The binder covers a surface of the chemotaxis protein CheW, from Roseobacteraceae, that is built mostly of strands. It offers hydrophobic side chains and backbone groups free to form hydrogen bonds, with arginines and glutamates close by.

Target sequence: MTQAAVETASVAQGTEEYLSFEVGGQRYAVAIASVREIRGWTEPSSMPDAEPCIMGVINLRGEILPLMDLAAKLGLATPEINERSVIIVVEIGENTIGMLVDSVSNIIAPPEEEIKEPPEGAKTGEDNYVAALTLVEENIVRILDLGALF

Starting minibinder, 91 residues: SRRRRYLRLFTRSLLFLYEIVIRNPDPEEIRRYRRFLAREAADEEEIDEDFDFDADFDEALDDDGGVNFRGLRRFFGRYFRVIARYFERLQ

Modelled complex:
Amino acid sequence: MTQAAVETASVAQGTEEYLSFEVGGQRYAVAIASVREIRGWTEPSSMPDAEPCIMGVINLRGEILPLMDLAAKLGLATPEINERSVIIVVEIGENTIGMLVDSVSNIIAPPEEEIKEPPEGAKTGEDNYVAALTLVEENIVRILDLGALF
Amino acid sequence: SRRRRYLRLFTRSLLFLYEIVIRNPDPEEIRRYRRFLAREAADEEEIDEDFDFDADFDEALDDDGGVNFRGLRRFFGRYFRVIARYFERLQ
């Protein structure tokens, strides 16, 4: 069996892979198919009239993209930014956005039956950012709805 | 299963690169890793001669400290056996 066939089988089985990460002391995840790049902190350039959670813009190989303070967007405490801060660059439709997070954890591939819809009103205040929940080694992981975030 | 082993190795590879490229940058370890894989890939008859190792590696790891997922996924799929060999010798 070739490695290309293994990769195709993973996608064809409907088991989705997620990149899990930490932000604001809680564990979140995004569909790994939406992830373009993980990179270290880069100081954003100011952007006048940006929404409060948008820190500015960064230049990624000539492409200018907004940098979102994800903790602020989710209503979590915003940690002090330092050289260990991490940016996850994601594609949402035709847009590309950098998300500031605390750290990357691992890749998970929970079976579909272990992915649950979030209970109504049981989340941090804006439930429309969390598409689903899953449990990994006794930790709740909140799967983000990237379409709702921007 | 084969899918489970693939995911574990990919995860290990990703977290390894995350550590030495992003969290605690170690250019010498990156060069050692690159050199090992290039040497092993050159001896691997099952790797298509149309593949350009240096181009594939550069697409996965950009020069300014990023890990490019699309590039990494392609790189990992093409060089799976030699990447597995690298981590086996670290045990």

The binder meets this surface with its first helix, a loop and the start of its fourth helix. Every structure and every effect on binding described here is computed rather than measured. Each round makes substitutions in the reference, the best design so far, and is judged against it.

## Round 1: L15Y

With L15Y, the design comes out far behind in the prediction. Leu15, in the binder's first helix, only grazes target Ser105 and Asn106, yet the tyrosine variant cannot be placed reliably. There may be too little room here for a ring.

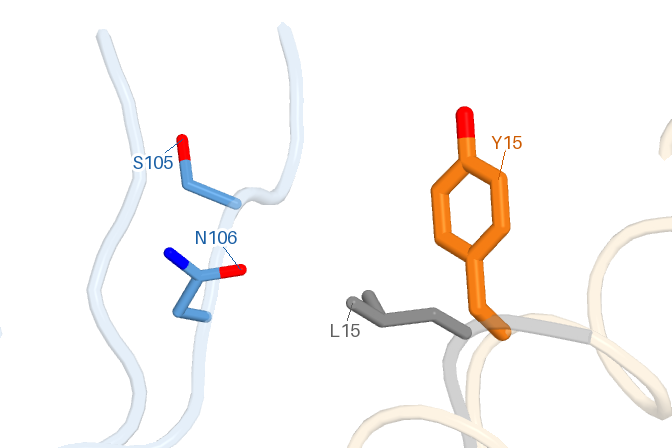
L15Y, with the old side chain in gray, the new one in orange, and target Ser105 and Asn106 in blue. Each close-up shows one of several predicted models, with close polar atoms joined by dashes; the text goes by what most predictions agree on, which may be fewer bonds.

## Round 2: F69I

F69I makes the modelled interaction much stronger and becomes the reference. In the binder's fourth helix, Phe69 rests against target Leu19, Ile32, Val35 and Ile38. Isoleucine contacts Val35, Arg36 and Ile38 and keeps the backbone hydrogen bond to Arg36. A compact, branched side chain probably fits this strand better than the ring does.

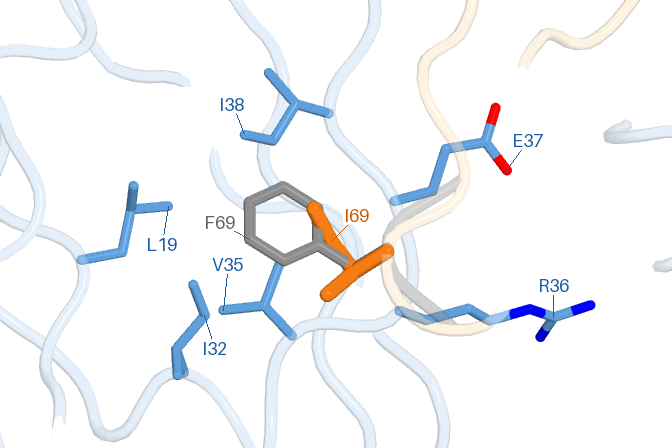
F69I among target Leu19, Ile32, Val35, Arg36 and Ile38.

## Round 3: R3N and I69T

Together, R3N and I69T fall far behind in the prediction, leaving no dependable pose. In the reference, binder Arg3 forms a salt bridge with target Glu17 and a hydrogen bond to the Thr15 backbone. Asparagine removes that charge, while threonine brings a hydroxyl into the hydrophobic site of binder Ile69. Either could contribute.

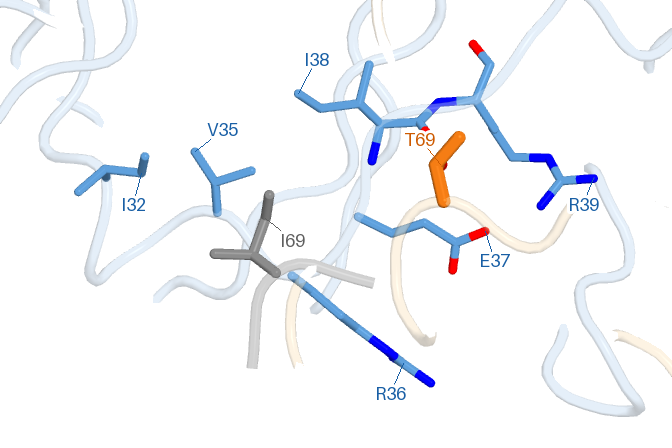
I69T laid onto the reference pose, near target Ile32, Val35 and Ile38.

## Round 4: L7P, Y18Q and V67D

Combining L7P, Y18Q and V67D greatly weakens the modelled interaction, and no convincing complex emerges. Binder Leu7 normally touches target Glu17, Tyr18 lies against Ile38, Val86 and Val104, and Val67 pairs with the Ile38 backbone. Proline may disrupt the first helix, glutamine gives up the ring, and aspartate adds charge to the loop, but their effects cannot be separated.

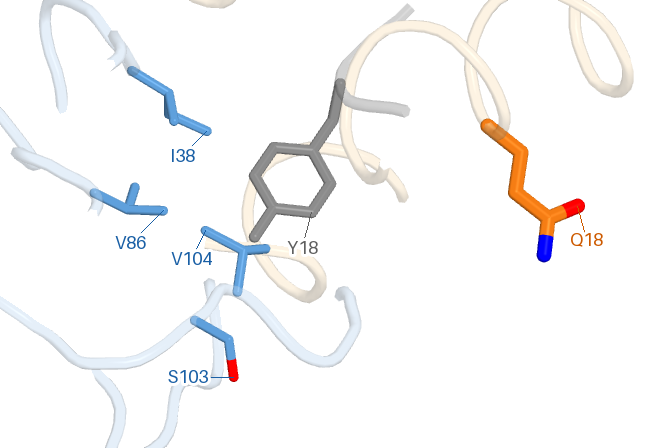
Y18Q laid onto the reference pose, near target Ile38, Val86 and Val104.

## Round 5: D43E, D62F and V67I

The variant carrying D43E, D62F and V67I comes out ahead in the prediction, and all three are kept. In the binder's loop, Asp62 pairs with target Arg61 but sits near the negative Glu37. Phenylalanine lies against both, plausibly replacing repulsion with packing. Binder Ile67 retains the backbone bond to target Ile38, and position 43 makes no lasting contact. No single substitution can take the credit.

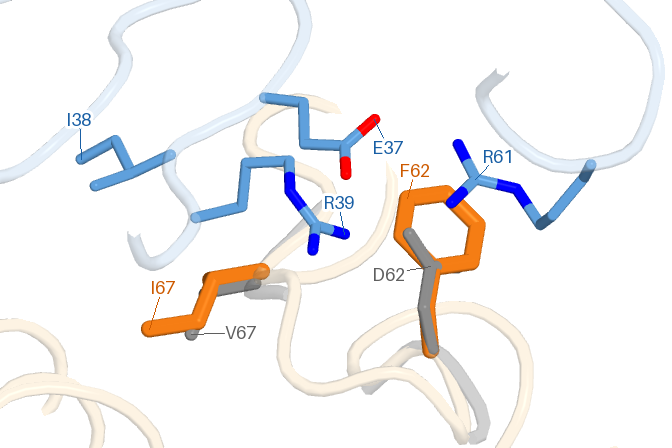
D62F and V67I beside target Glu37, Ile38, Arg39 and Arg61.

## Round 6: F10L and D64N

The modelled interaction gets weaker with F10L and D64N. Binder position 10 still touches target Ile107. In the loop, however, Asp64 has salt bridges to target Arg39 and Arg61 and a backbone hydrogen bond to Arg39, whereas asparagine merely brushes Arg39. The lost charge is a likely contributor.

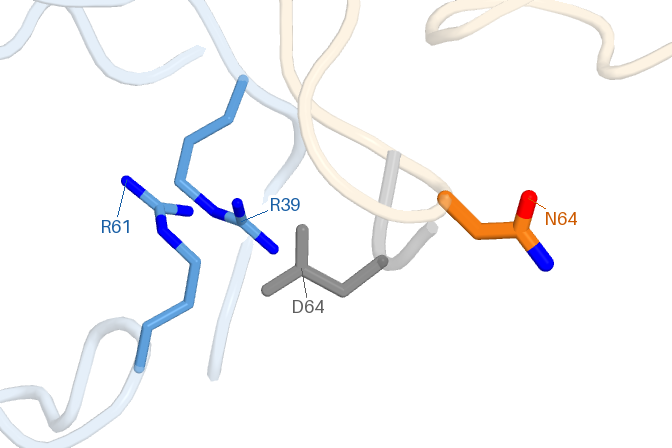
D64N with target Arg39 and Arg61.

## Round 7: Y18F

Y18F alone puts the design far behind in the prediction. The binder's ring still contacts target Ile38, Val86 and Val104, but the hydrogen bond to the Val104 backbone disappears. Since only a hydroxyl is removed, that bond appears to be an important anchor for the first helix.

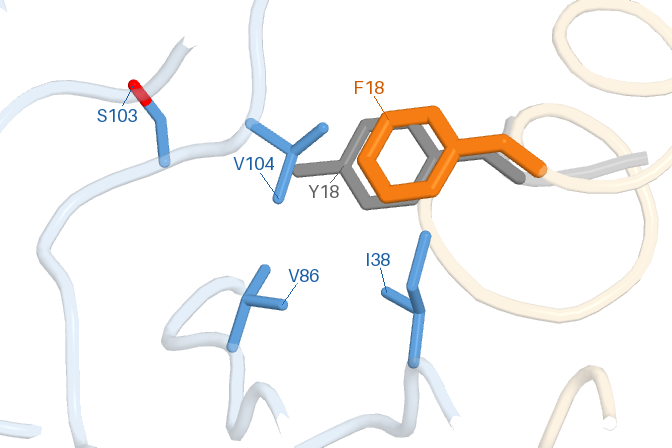
Y18F with target Ile38, Val86 and Val104.

## Round 8: L15R and I69F

Pairing L15R with I69F makes the modelled interaction much weaker, with no trustworthy pose. Phenylalanine undoes round 2, replacing an isoleucine that now contacts target Ile32, Val35, Arg36 and Ile38. The starting design docks despite Phe69, so a long, charged side chain at binder position 15, beside target residues 104 to 106, may add to the damage.

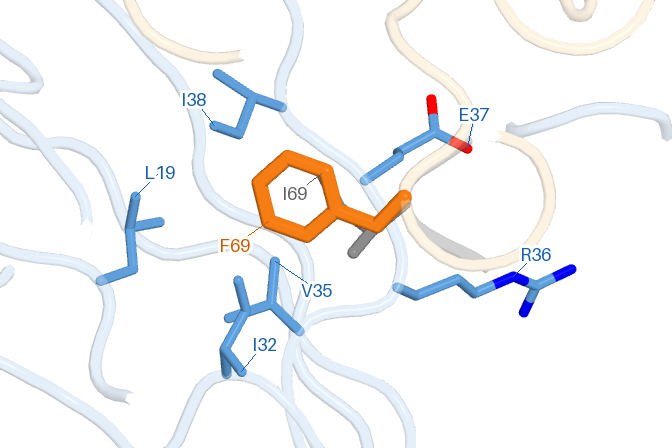
I69F among target Leu19, Ile32, Val35 and Ile38.

## Round 9: G66I and I67L

G66I and I67L leave the variant trailing far behind in the prediction. Binder Gly66 lightly touches target residues 37 to 39, while isoleucine presses against Glu37. Leu67 keeps its backbone bond, but binder Phe62 loses target Glu37 and Arg61. A side chain at position 66 may distort the loop.

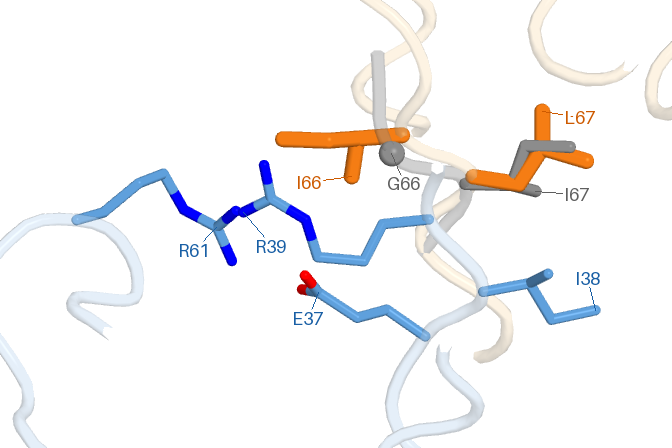
G66I and I67L beside target Glu37, Ile38, Arg39 and Arg61.

## Round 10: I22H and I67W

With I22H and I67W, the modelled interaction weakens sharply. Binder Ile22 sits on target Ile38 and Arg39, whereas histidine meets Gly40. Trp67 preserves the backbone pairing, but the binder shifts and its Tyr18 loses both packing and hydrogen bonding to target Val104. Either new ring could be responsible.

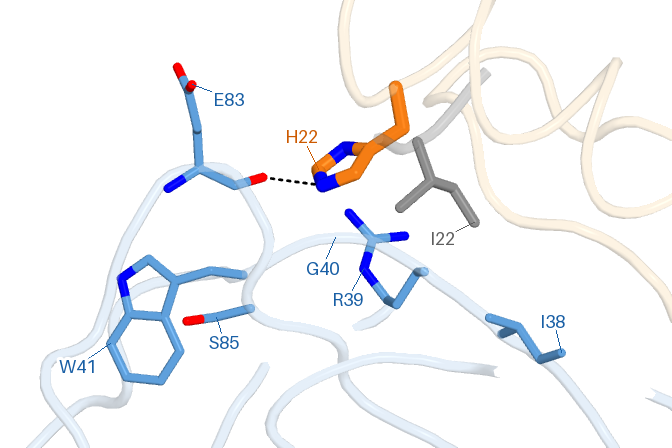
I22H near target Ile38, Arg39 and Gly40.

## Round 11: D64N and I69V

D64N with I69V comes out far behind in the prediction. Binder Asn64 again forfeits the salt bridges to target Arg39 and Arg61. Val69 retains all of isoleucine's partners and adds target Glu37, so the contacts do not readily explain why the drop exceeds that of round 6.

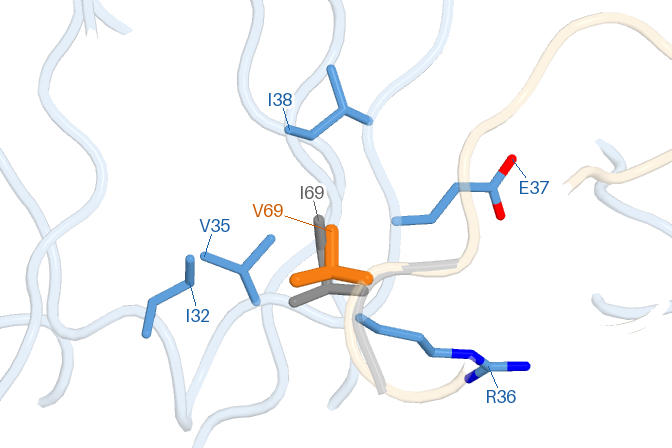
I69V among target Ile32, Val35, Arg36, Glu37 and Ile38.

## Round 12: F10Y, I22F and R32K

F10Y, I22F and R32K give a weaker modelled interaction. Binder Tyr10 stays on target Ile107, and binder position 32 has no stable contact. Phe22 trades target Ile38 for Gly40, and binder Tyr18 again loses its hold on Val104. The echo of round 10 suggests that a ring at position 22 displaces the first helix.

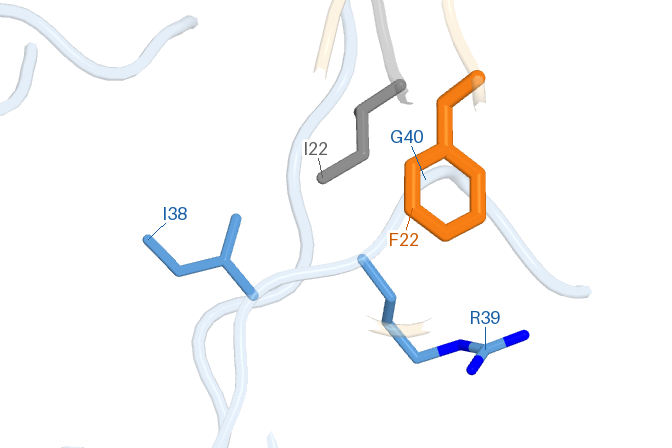
I22F near target Ile38, Arg39 and Gly40.

## Round 13: R3E and A38R

R3E and A38R move the design ahead in the prediction, making it the reference. Binder position 3 loses its salt bridge to target Glu17, and neither new residue contacts the target consistently. Elsewhere, binder Arg23 gains a hydrogen bond to the target's Asp102 backbone, and Asp64 settles against target Arg61. The benefit may be indirect, and its source is unclear.

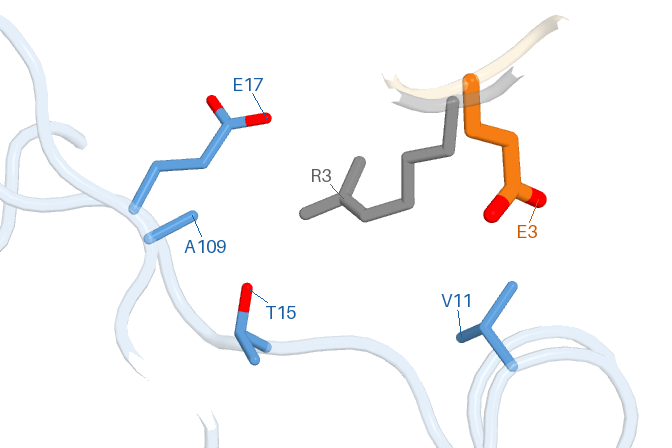
R3E with target Val11, Thr15, Glu17 and Ala109.

## Round 14: Y86F

After Y86F, the design is behind in the prediction. Neither residue at this position in the binder's fourth helix holds a target contact. Binder Arg23 loses its bond to target Asp102, but the contacts do not show why.

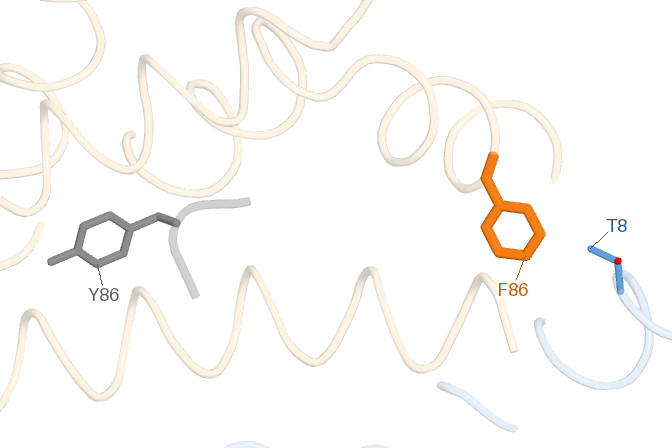
Y86F with target Thr8, the old binder laid onto the new pose.

## Round 15: L7M, F62M and D64S

Introducing L7M, F62M and D64S weakens the modelled interaction. Binder Met7 touches target Glu17 as leucine does, but Met62 loses the ring's contacts with Glu37 and Arg61. Ser64 keeps the backbone hydrogen bond to target Arg39 without either salt bridge. The loop's losses seem the likelier cause.

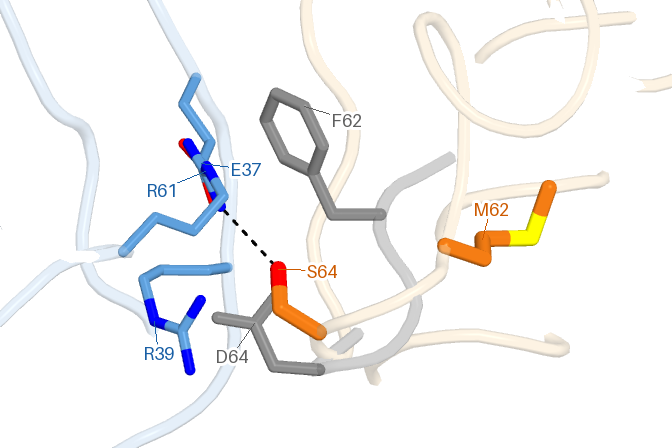
D64S and F62M beside target Glu37, Arg39 and Arg61.

## Round 16: D64Q and G66H

D64Q and G66H land far behind in the prediction. Binder His66 lies against target Glu37 and Arg39 and hydrogen bonds to Glu37, but Gln64 loses the aspartate's contacts and the binder moves. The added contacts apparently cannot make up for the lost charge and altered fit.

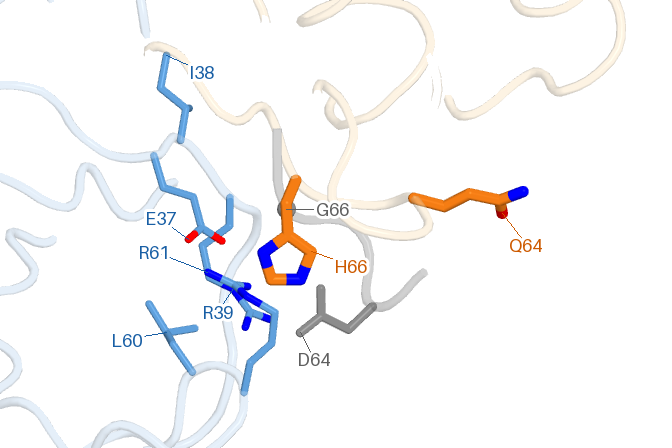
G66H and D64Q near target Glu37, Arg39 and Arg61.

## What the predictions favor

The best design is the reference from round 13. It carries R3E, A38R, D43E, D62F, V67I and F69I, and comes out far ahead of the start in the prediction, with a confidently modelled interface.

Final sequence: SRERRYLRLFTRSLLFLYEIVIRNPDPEEIRRYRRFLRREAAEEEEIDEDFDFDADFDEALFDDGGINIRGLRRFFGRYFRVIARYFERLQ

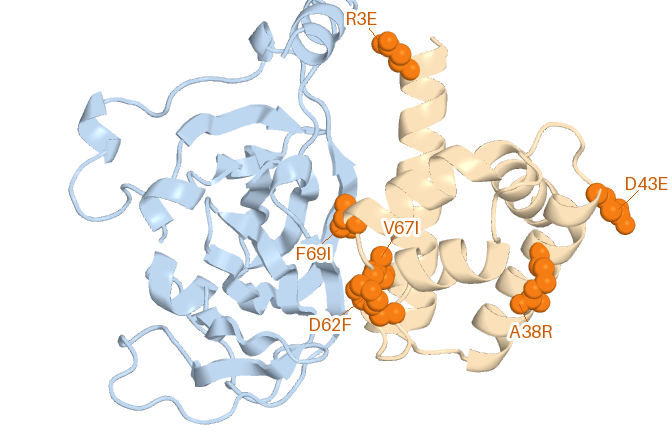
The final complex, with the target in pale blue, the binder in pale orange and side chains that differ from the start as orange spheres.

The clearest predicted preferences come from single substitutions. Binder position 18 favors tyrosine, whose ring covers target Val86 and Val104 while its hydroxyl reaches the Val104 backbone. Position 69 favors isoleucine over phenylalanine against target Ile32, Val35 and Ile38.

Evidence for the loop comes from combined substitutions and is less certain. The predictions favor phenylalanine at binder position 62, a negative aspartate at 64 for target Arg39 and Arg61, glycine at 66, and isoleucine at 67, whose backbone pairs with target Ile38. Along the first helix, binder Phe10, Thr11 and Leu14 cover target Ile107, and Ile22 rests on Ile38 and Arg39. Binder Arg70 and Arg73 add salt bridges to target Glu91 and Glu17.

On the binder, the predictions argue against larger side chains at 15, rings at 22, bulk at 66, a neutral residue at 64, and anything that pulls Tyr18 away from the target's backbone.